# Reshaping a nanobody against a DUF5615 protein, one step at a time

The target is a DUF5615 domain-containing protein from the Microgenomates group; the "DUF" label marks a domain of unknown function. The binder is a nanobody, a single antibody domain that reaches its target mainly through three loops, CDR1, CDR2 and CDR3. Nothing here was made or tested in a laboratory: every structure and every effect on binding is a computed prediction.

The site combines a helical stretch around Asp40, Glu41, Arg42, Leu44 and Glu45, a second helix with Asp60, Leu64 and Lys68, and a loop running through Gln69, Leu70 and Pro71. It therefore offers acidic groups, a few basic ones and some greasy patches. Residues in both chains are numbered sequentially from the first one shown.

Target sequence: MSKKLKFIADESLEYSIVLWLRKLNYDVIAIAEDFPSLEDERVLEKATQETRIIITNDKDFGDLIFLKQLPHKGVVLLRFRTEVVKTKIKFLKSFLKNYSNKIINKFTVIDESKIRIRKSEDS

Starting nanobody: QVQLVESGGGSVQAGGSLRLSCAASGYTDSIAIMAWFRQAPGKGDERVAVIFTESGLTNYADSVKGRFTISQDNAKNTVYLQMNSLKPEDTALYYCASFPLSKGSRRNVNWGQGTQVTVSS

Modelled complex:
């Protein structure tokens, strides 16, 4: 039985991935559902307040975390070259099986080739 | 334009306290986040403390947690950094920064000119 992480999906994340995460019993807030057009800083604030890992295709969250050094509870950045959602889900399924306990409070980048986990200046 | 003016820096012996102020003026309605950064000689910038102005959520660098407190005025145009139990390694130029809201892109960061804090042993 896996530990259930809490996620927040920004508007860049494919809705099919949100639904798939929910089928696995993850608690996912989708910005597109309840907070359309919410600014990235407010997404980050909400994720921090509610102890949620951000899952996103938007690389600009890297600037918020590393250039502006803003707090977070974890960010998973998808950098797949494919736009095929089934393929993304295949990689995400393996990722969550193997790394779910290692991504809290980390900035993680996933693509078809590798998973990179970076500690940020958080507190 | 947002303009930031820091004050309250100075010299103090180790174990002492200082309170920094950062007053914001201009188009302050755009400010979502205020932060204190510091730069010690020969080091890069370190984000010391941050406050999200609407919610009041705060966060601190591990190096200052428990010793420094960020707060904001009721008017929300001024933030403070209360620095207690100061150590020589806290010696740095301290700047405030303001961050406007953005959507999916880099946004301007407004910086103050800084105020020097010097902690002697």
């Amino acid at each position: 039985m896996s530990k259930k992480l809490k996620f927040i999906a920004d508007e860049s994340l494919e809705y099919s991935i949100v639904l798939w995460l929910r089928k696995l019993n993850y608690d996912v807030i989708a910005i597109a559902e309840d907070f359309p057009s919410l600014e990235d800083e407010r997404v980050l604030e909400k994720a921090t307040q509610e102890t949620r890992i951000i899952i996103t295709n938007d690389k600009d969250f890297g600037d918020l975390i590393f250039l502006k050094q803003l707090p977070h509870k974890g960010v998973v950045l998808l950098r797949f070259r494919t736009e095929v959602v089934k393929t993304k889900i295949k990689f995400l399924k393996s990722f969550l099986k193997n790394y779910s306990n290692k991504i809290i409070n980390k900035f993680t980048v996933i693509d078809e080739s590798k998973i990179r986990i970076r500690k940020s200046e958080d507190s | 334009q947002v303009q930031l003016v820091e004050s309250g820096g100075g010299s103090v012996q180790a174990g002492g306290s200082l309170r920094l102020s950062c007053a914001a003026s201009g188009y302050t309605d755009s400010i979502a986040i205020m932060a204190w950064f510091r730069q010690a000689p020969g080091k890069g910038d370190e984000r010391v403390a941050v406050i999200f102005t609407e919610s009041g959520l705060t966060n601190y660098a591990d190096s200052v947690k428990g010793r420094f407190t960020i707060s904001q005025d009721n008017a929300k145009n001024t933030v403070y950094l209360q620095m207690n139990s100061l150590k020589p390694e806290d010696t740095a130029l301290y700047y405030c920064a303001s961050f406007p809201l953005s959507k999916g892109s880099r946004r301007n960061v407004n910086w103050g000119q800084g105020t020097q804090v010097t902690v002697s042993s």

Each step was made on the working design, the best one so far. Pause after the description of each swap and guess what it did.

## Step 1: A32L/L101Q

This step changed two loops. In CDR1, the binder's Ala32 only grazed the target's Arg42, and A32L made it larger. In CDR3, Leu101 lay against the target's Glu39 and Arg42, and L101Q replaced its greasy side chain with a polar one.

Carrying A32L/L101Q, the nanobody was probably a much weaker binder than the working design, which stayed unchanged. The model found no dependable placement on the target, so there are no new contacts to read. Losing the greasy side chain at 101 may have hurt, but the two swaps came together and neither can be blamed alone.

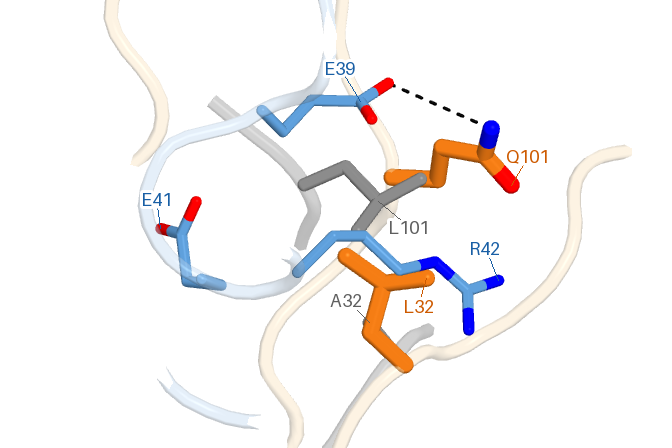
Close-up of L101Q and A32L, with the old side chains in gray, the new ones in orange, and the target's Glu39, Glu41 and Arg42 in blue. The close-ups each come from a single predicted structure, whose polar contacts are dashed; only those that persist from model to model count as bonds in the text.

## Step 2: F52R/L101R

Both swaps put a long, positively charged arginine where a greasy residue had been. Phe52, in CDR2, packed against the target's Glu45 and Pro71. Leu101 again began in contact with Glu39 and Arg42.

Once F52R/L101R was introduced, the nanobody became, by prediction, a far weaker binder, and the swaps were dropped. Its position on the target could not be modelled with confidence. Acidic neighbors might seem to invite arginine, but the charge probably did not make up for the lost greasy contact. The pair does not show which position mattered more.

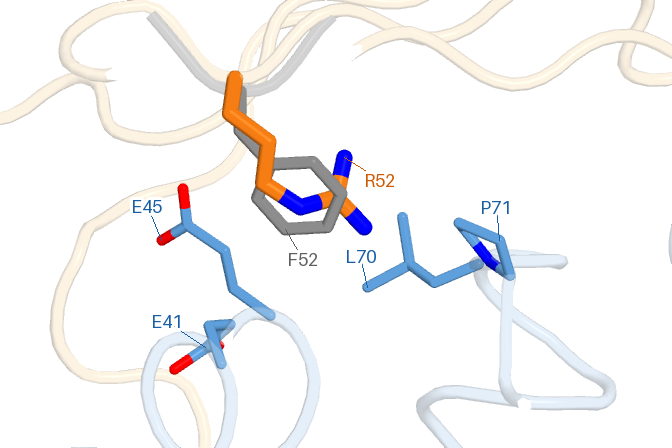
Close-up of F52R, the variant laid onto the earlier design's pose, with the target's Glu41, Glu45, Leu70 and Pro71.

## Step 3: V50K

Val50, in CDR2, rested against the target's Pro71. V50K exchanged this compact, greasy side chain for a long, charged one, and it was the only change.

With V50K installed, the nanobody was expected to prove a greatly inferior binder, so Val50 stayed. No trustworthy bound arrangement emerged. The likely reason is that a lysine's charge gains nothing from proline, which offers a nonpolar surface.

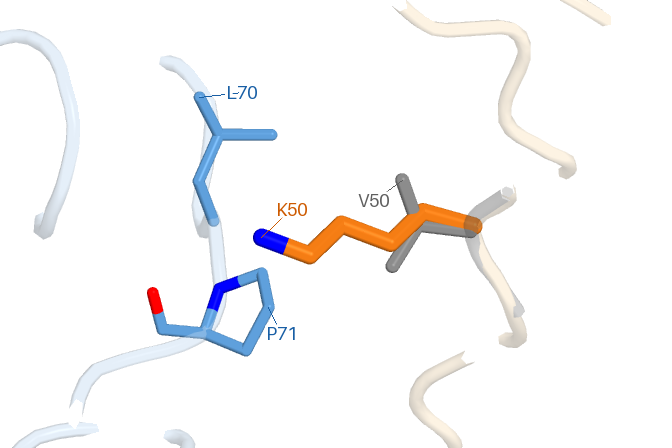
Close-up of V50K, the variant laid onto the earlier design's pose, with the target's Leu70 and Pro71.

## Step 4: F52R/L101S

Here F52R returned with a different partner. Phe52 still packed on Glu45 and Pro71, and Leu101 on Glu39 and Arg42. L101S put a small polar residue in place of the leucine.

With F52R/L101S, the nanobody was predicted to hold the target far less firmly, and the working design stood. Again the model could not settle on a binding position. Both swaps removed greasy surface, which may be the common thread, though their separate shares remain unknown.

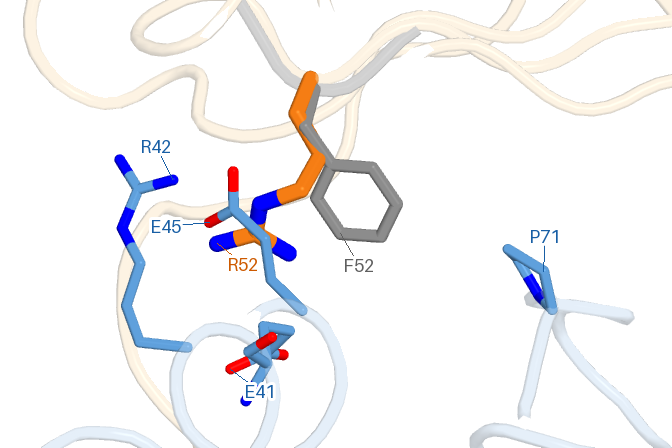
Close-up of F52R, the variant laid onto the earlier design's pose, with the target's Glu41, Arg42, Glu45 and Pro71.

## Step 5: P100L

Pro100 sits in CDR3, beside the important-looking Leu101, but it made only slight contact with the target's Glu41. P100L kept the position greasy while removing proline's rigid ring.

Carrying P100L, the nanobody was probably a stronger binder than the working design, and the swap was carried forward. Leu100 itself still made only slight contact with Glu41. The gains lay elsewhere: Ala32 now packed on Glu41, Phe52 reached Leu44, and the backbone of the binder's Asp45 formed a hydrogen bond to Gln69. Perhaps the loop settled better without proline, but the contacts at position 100 do not explain the gain.

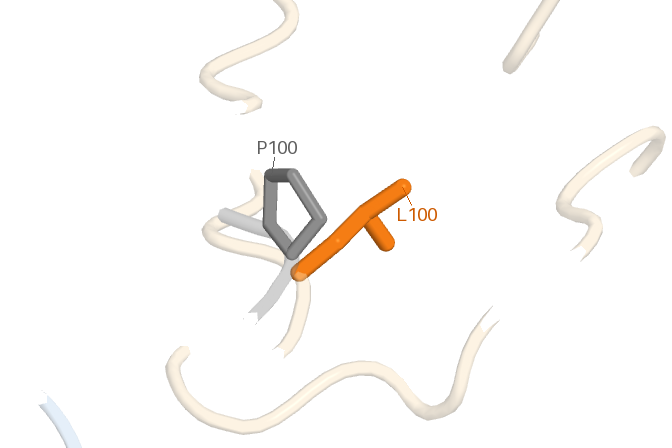
Close-up of P100L, with no target residue close enough to be drawn.

## Step 6: L101D

This step tested position 101 alone. Leu101 packed on the target's Glu39 and Arg42, and L101D replaced it with a shorter, negatively charged residue.

Once L101D was introduced, the nanobody became a much weaker binder, according to the prediction, and Leu101 was kept. The modelled complex had no reliable placement. Aspartate might have attracted Arg42, but it is not greasy, and it would also bring negative charge toward Glu39. Either could account for the loss.

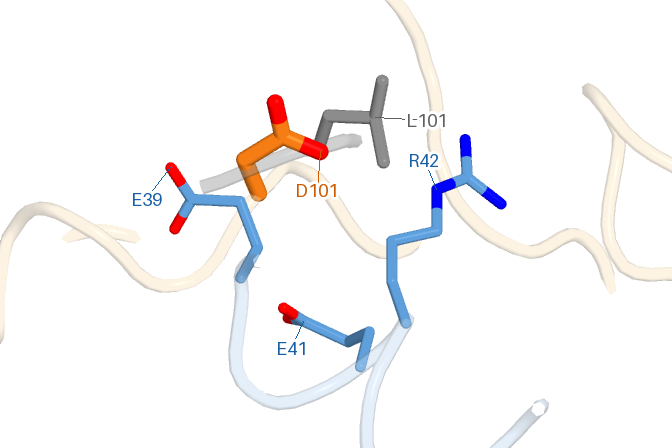
Close-up of L101D, with the target's Glu39, Glu41 and Arg42.

## Step 7: D29Y

Asp29 lies in CDR1 and had no lasting contact with the target. D29Y replaced a small acidic side chain with a large aromatic one.

With D29Y installed, the nanobody was expected to prove a superior binder, so Tyr29 joined the working design. It had no steady target contact either. Instead, CDR3 gained several: a backbone-to-backbone hydrogen bond between Ser102 and the target's Asp40, a salt bridge from Lys103 to Glu11, and a hydrogen bond from Arg107 to the backbone of Asp60. Any benefit of Tyr29 is therefore indirect, and the contacts do not show how it arises.

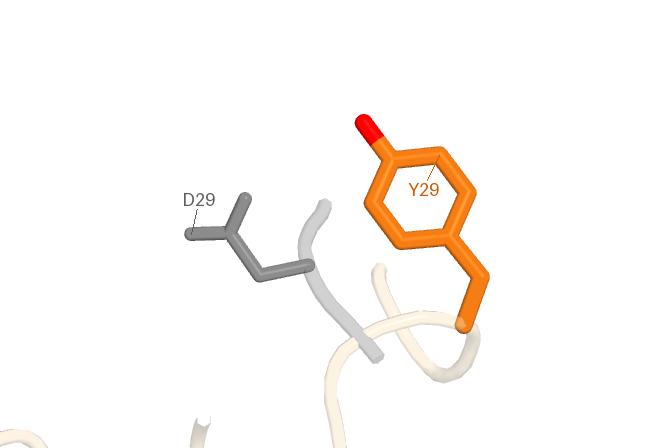
Close-up of D29Y, the old binder laid onto the new pose, with no target residue close enough to be drawn.

## Step 8: I33K

Ile33, in CDR1, packed against the target's Glu41 and Leu70. I33K put a positive charge there, close to an acidic residue but also to a greasy one.

With I33K, the nanobody was predicted to hold the target far less firmly, and Ile33 remained. No confident docked arrangement was found. A possible attraction to Glu41 evidently did not rescue the design, probably because lysine is a poor match for Leu70.

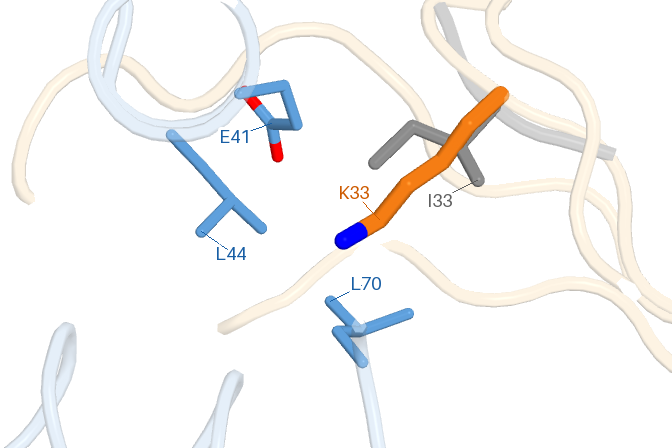
Close-up of I33K, the variant laid onto the earlier design's pose, with the target's Glu41, Leu44 and Leu70.

## Step 9: L101G/R107L

Both swaps were in CDR3. Leu101 packed on Glu39 and Arg42. Arg107 formed a salt bridge with the target's Asp40, a hydrogen bond to the backbone of Asp60, and packing contacts with Asp60 and Leu64. L101G removed one side chain, and R107L removed the other's charge.

Carrying L101G/R107L, the nanobody was probably a weaker binder than the working design, which was retained. Gly101 only brushed Glu39 and Glu41, while Leu107 kept just the packing on Leu64. New contacts from Thr53 to Arg42 and from Ser55 to Glu45 did not compensate. Lost greasy surface and a lost charge pair are both plausible causes, but the step cannot separate them.

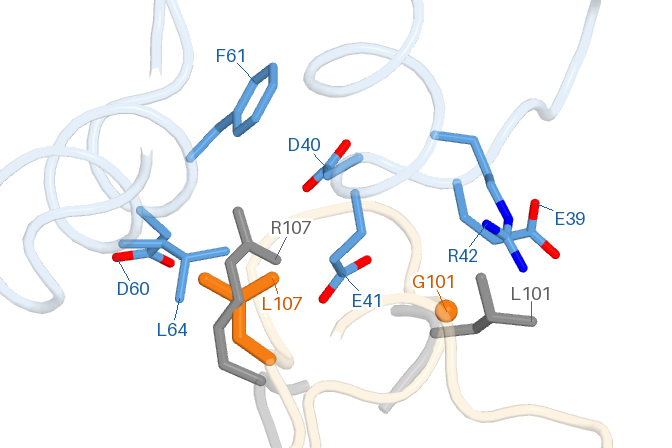
Close-up of R107L and L101G, with the target's Glu39, Asp40, Glu41, Arg42, Asp60, Phe61 and Leu64.

## Step 10: E54S/L100E

In CDR2, Glu54 packed on the target's Arg42 and formed a salt bridge with it; E54S removed that charge. In CDR3, Leu100 made slight contact with Glu41; L100E placed an acid near that acid.

Once E54S/L100E was introduced, the nanobody became, by prediction, a tighter binder, and both swaps were carried forward. Ser54 only grazed Arg42 and Glu45, and Glu100 only grazed Glu41. Ser102's backbone bond to Asp40 and Lys103's contacts with Glu11 and Ser37 also disappeared. On contacts alone this looks like a loss, so they do not explain the result, nor do they show which swap helped.

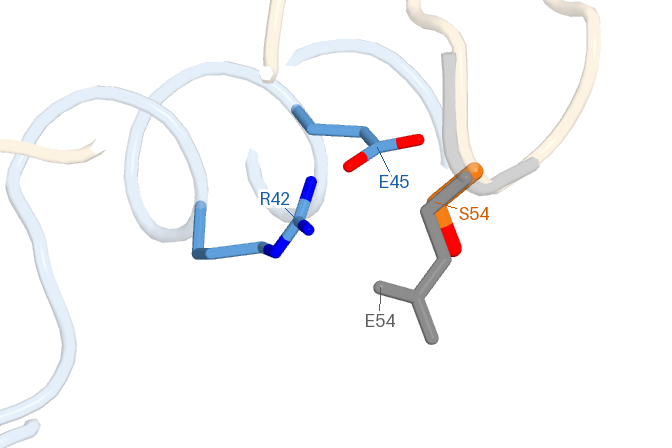
Close-up of E54S, with the target's Arg42 and Glu45.

## Step 11: S102R

Ser102, in CDR3, made hydrogen bonds to the target's Glu41 through both its backbone and its side chain. S102R substituted a much larger, positively charged residue.

With S102R installed, the nanobody was expected to prove an inferior binder, and Ser102 stayed. Arg102 lost both bonds and merely skimmed Glu39. Its charge suits an acidic surface, but its size may have kept it from replacing serine's close fit.

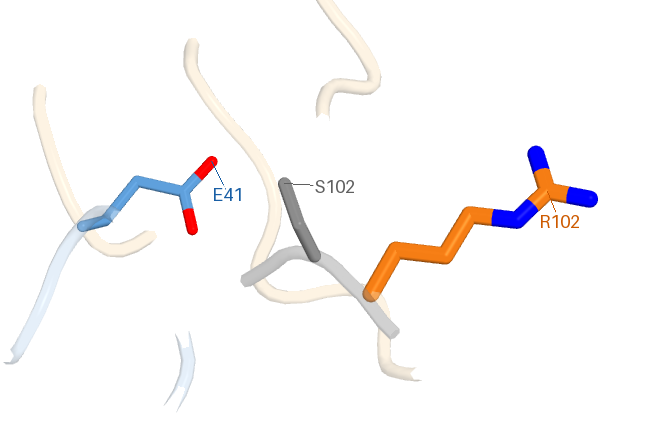
Close-up of S102R, with the target's Glu41.

## Step 12: F52W

By now Phe52 packed on the target's Leu44, Glu45 and Pro71. F52W kept the side chain aromatic but made it bulkier.

With F52W, the nanobody was predicted to hold the target far less firmly, and Phe52 was kept. Trp52 touched the same three residues. However, Ala32 lost its packing on Glu41, and the backbones of Asp45 and Arg47 lost their hydrogen bonds to Gln69. The extra bulk may have disturbed the neighboring contacts.

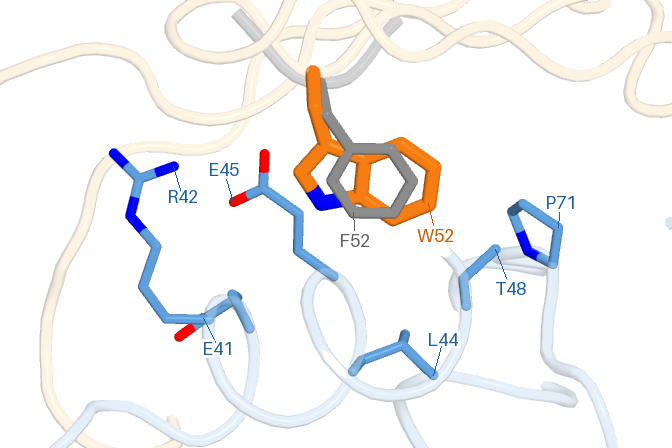
Close-up of F52W, with the target's Glu41, Arg42, Leu44, Glu45, Thr48 and Pro71.

## Step 13: F52N

The same phenylalanine, with the same three contacts, was next replaced by a small polar residue through F52N.

Carrying F52N, the nanobody was probably a much weaker binder than the working design, which did not change. The model gave no dependable bound position. Asparagine lacks the greasy, aromatic surface that phenylalanine offered Leu44 and Pro71, a likely reason for the loss.

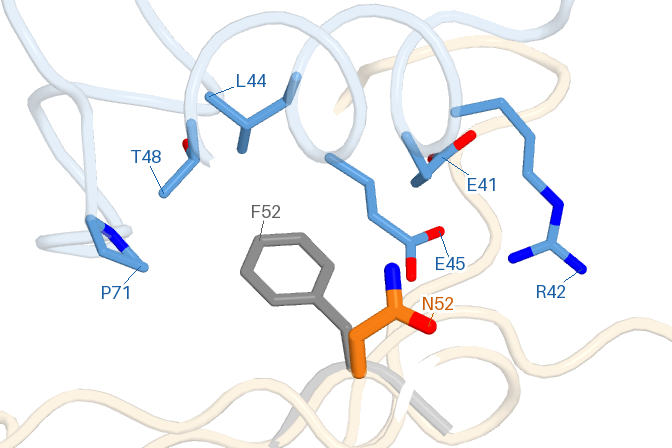
Close-up of F52N, the variant laid onto the earlier design's pose, with the target's Glu41, Arg42, Leu44, Glu45, Thr48 and Pro71.

## Step 14: R106P

Arg106, in CDR3, had paired with the target's Asp63 in the starting nanobody, but in the working design it had no steady contact. R106P removed its charge and its length.

Once R106P was introduced, the nanobody became neither a clearly tighter nor a clearly weaker binder, by prediction, and the swap was not carried forward. Pro106 made no steady contact either. Phe37 of the binder gained packing on Lys68, Ser102 regained its backbone bond to Asp40, and Lys103 packed on Ser37 again, with no clear overall benefit. An arginine that touches nothing may have had little to lose.

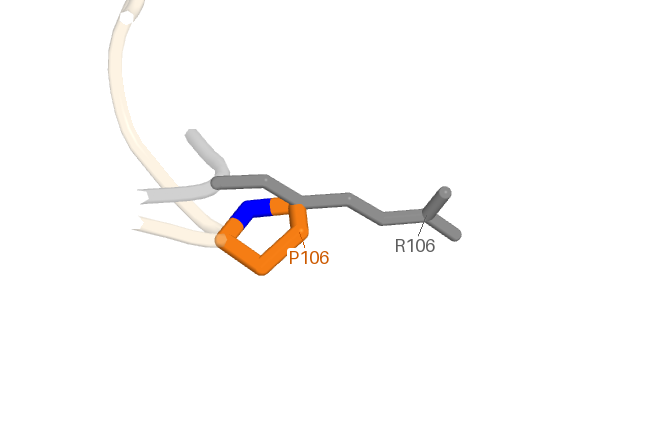
Close-up of R106P, with no target residue close enough to be drawn.

## Step 15: N108G

Asn108, near the end of CDR3, had no steady contact with the target. N108G removed its side chain altogether.

With N108G installed, the nanobody was expected to prove a greatly inferior binder, so Asn108 remained. Gly108 touched nothing lasting. Lys103 regained its salt bridge with Glu11, but Ala32 lost Glu41, Phe52 lost Leu44, and Phe99 lost Leu64. The weakened packing fits the outcome, though the contacts do not show how position 108 caused it.

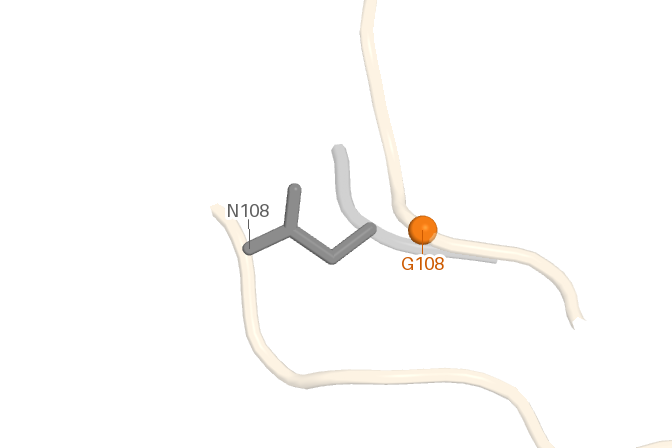
Close-up of N108G, with no target residue close enough to be drawn.

## Step 16: S54E/E100P

This step restored the starting residues at two positions. Ser54 had grazed Arg42 and Glu45, and Glu100 had grazed Glu41. S54E brought back an acid, and E100P brought back proline.

With S54E/E100P, the nanobody was predicted to hold the target far less firmly, and the working design stood. Glu54 did recover its packing and salt bridge with Arg42, but it also sat near the like-charged Glu45. Pro100 only grazed Glu41. Ala32's packing on Glu41 and the backbone bonds from Asp45 and Arg47 to Gln69 were lost. Repulsion from Glu45 may have contributed, but the two swaps cannot be separated.

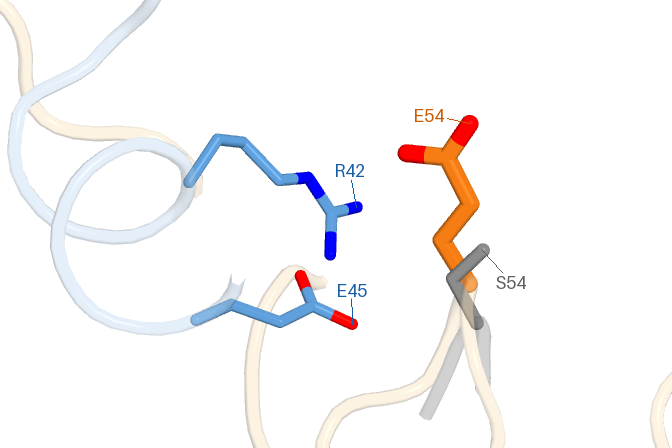
Close-up of S54E, with the target's Arg42 and Glu45.

## The final design

The best design overall was the one reached at step 10. It differs from the starting nanobody by D29Y, E54S and P100E, and is predicted to be a far stronger binder.

Final nanobody: QVQLVESGGGSVQAGGSLRLSCAASGYTYSIAIMAWFRQAPGKGDERVAVIFTSSGLTNYADSVKGRFTISQDNAKNTVYLQMNSLKPEDTALYYCASFELSKGSRRNVNWGQGTQVTVSS

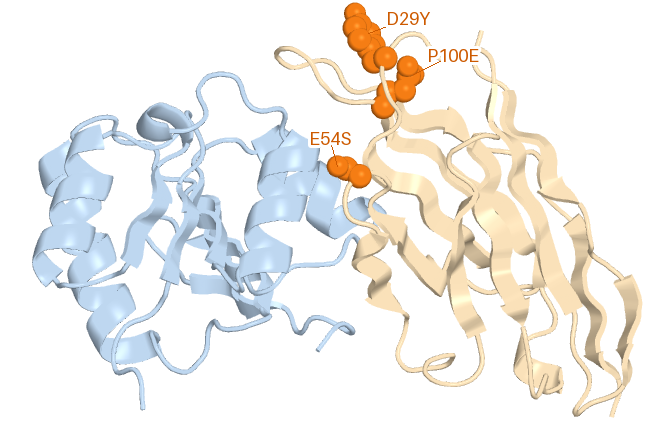
The whole final complex, with the target in pale blue, the binder in pale orange, and the side chains that differ from the start shown as orange spheres.

## What this target wants from a binder

The predictions favor a greasy core. Ile33, Val50 and Phe52 together cover the target's Leu70, Pro71 and Leu44, and a charged lysine at 33 or 50 was predicted to be very costly. Position 52 favors phenylalanine in particular: asparagine and the bulkier tryptophan each fared much worse alone, and arginine fared badly in combination.

At 101, the predictions favor leucine against Glu39 and Arg42. Only aspartate was tested there alone, but glutamine, arginine, serine and glycine all appeared in weaker combinations. At 102, they favor a small serine that can bond to Glu41 over a large arginine. Arg107 is worth keeping for its charge pairing with Asp40, although its one replacement came alongside a change at 101.

Some helpful positions barely touch the target. Tyrosine was favored over aspartate at 29, and leucine over proline at 100. Serine at 54 with glutamate at 100 did better still, but their separate contributions are unknown. Asn108 is best left alone, while position 106 appears more tolerant.

The broad lesson is to avoid putting charge into the greasy core, even when an acidic residue is nearby, and not to judge a swap by a single contact. A salt bridge to Arg42 came and went here without predicting the outcome.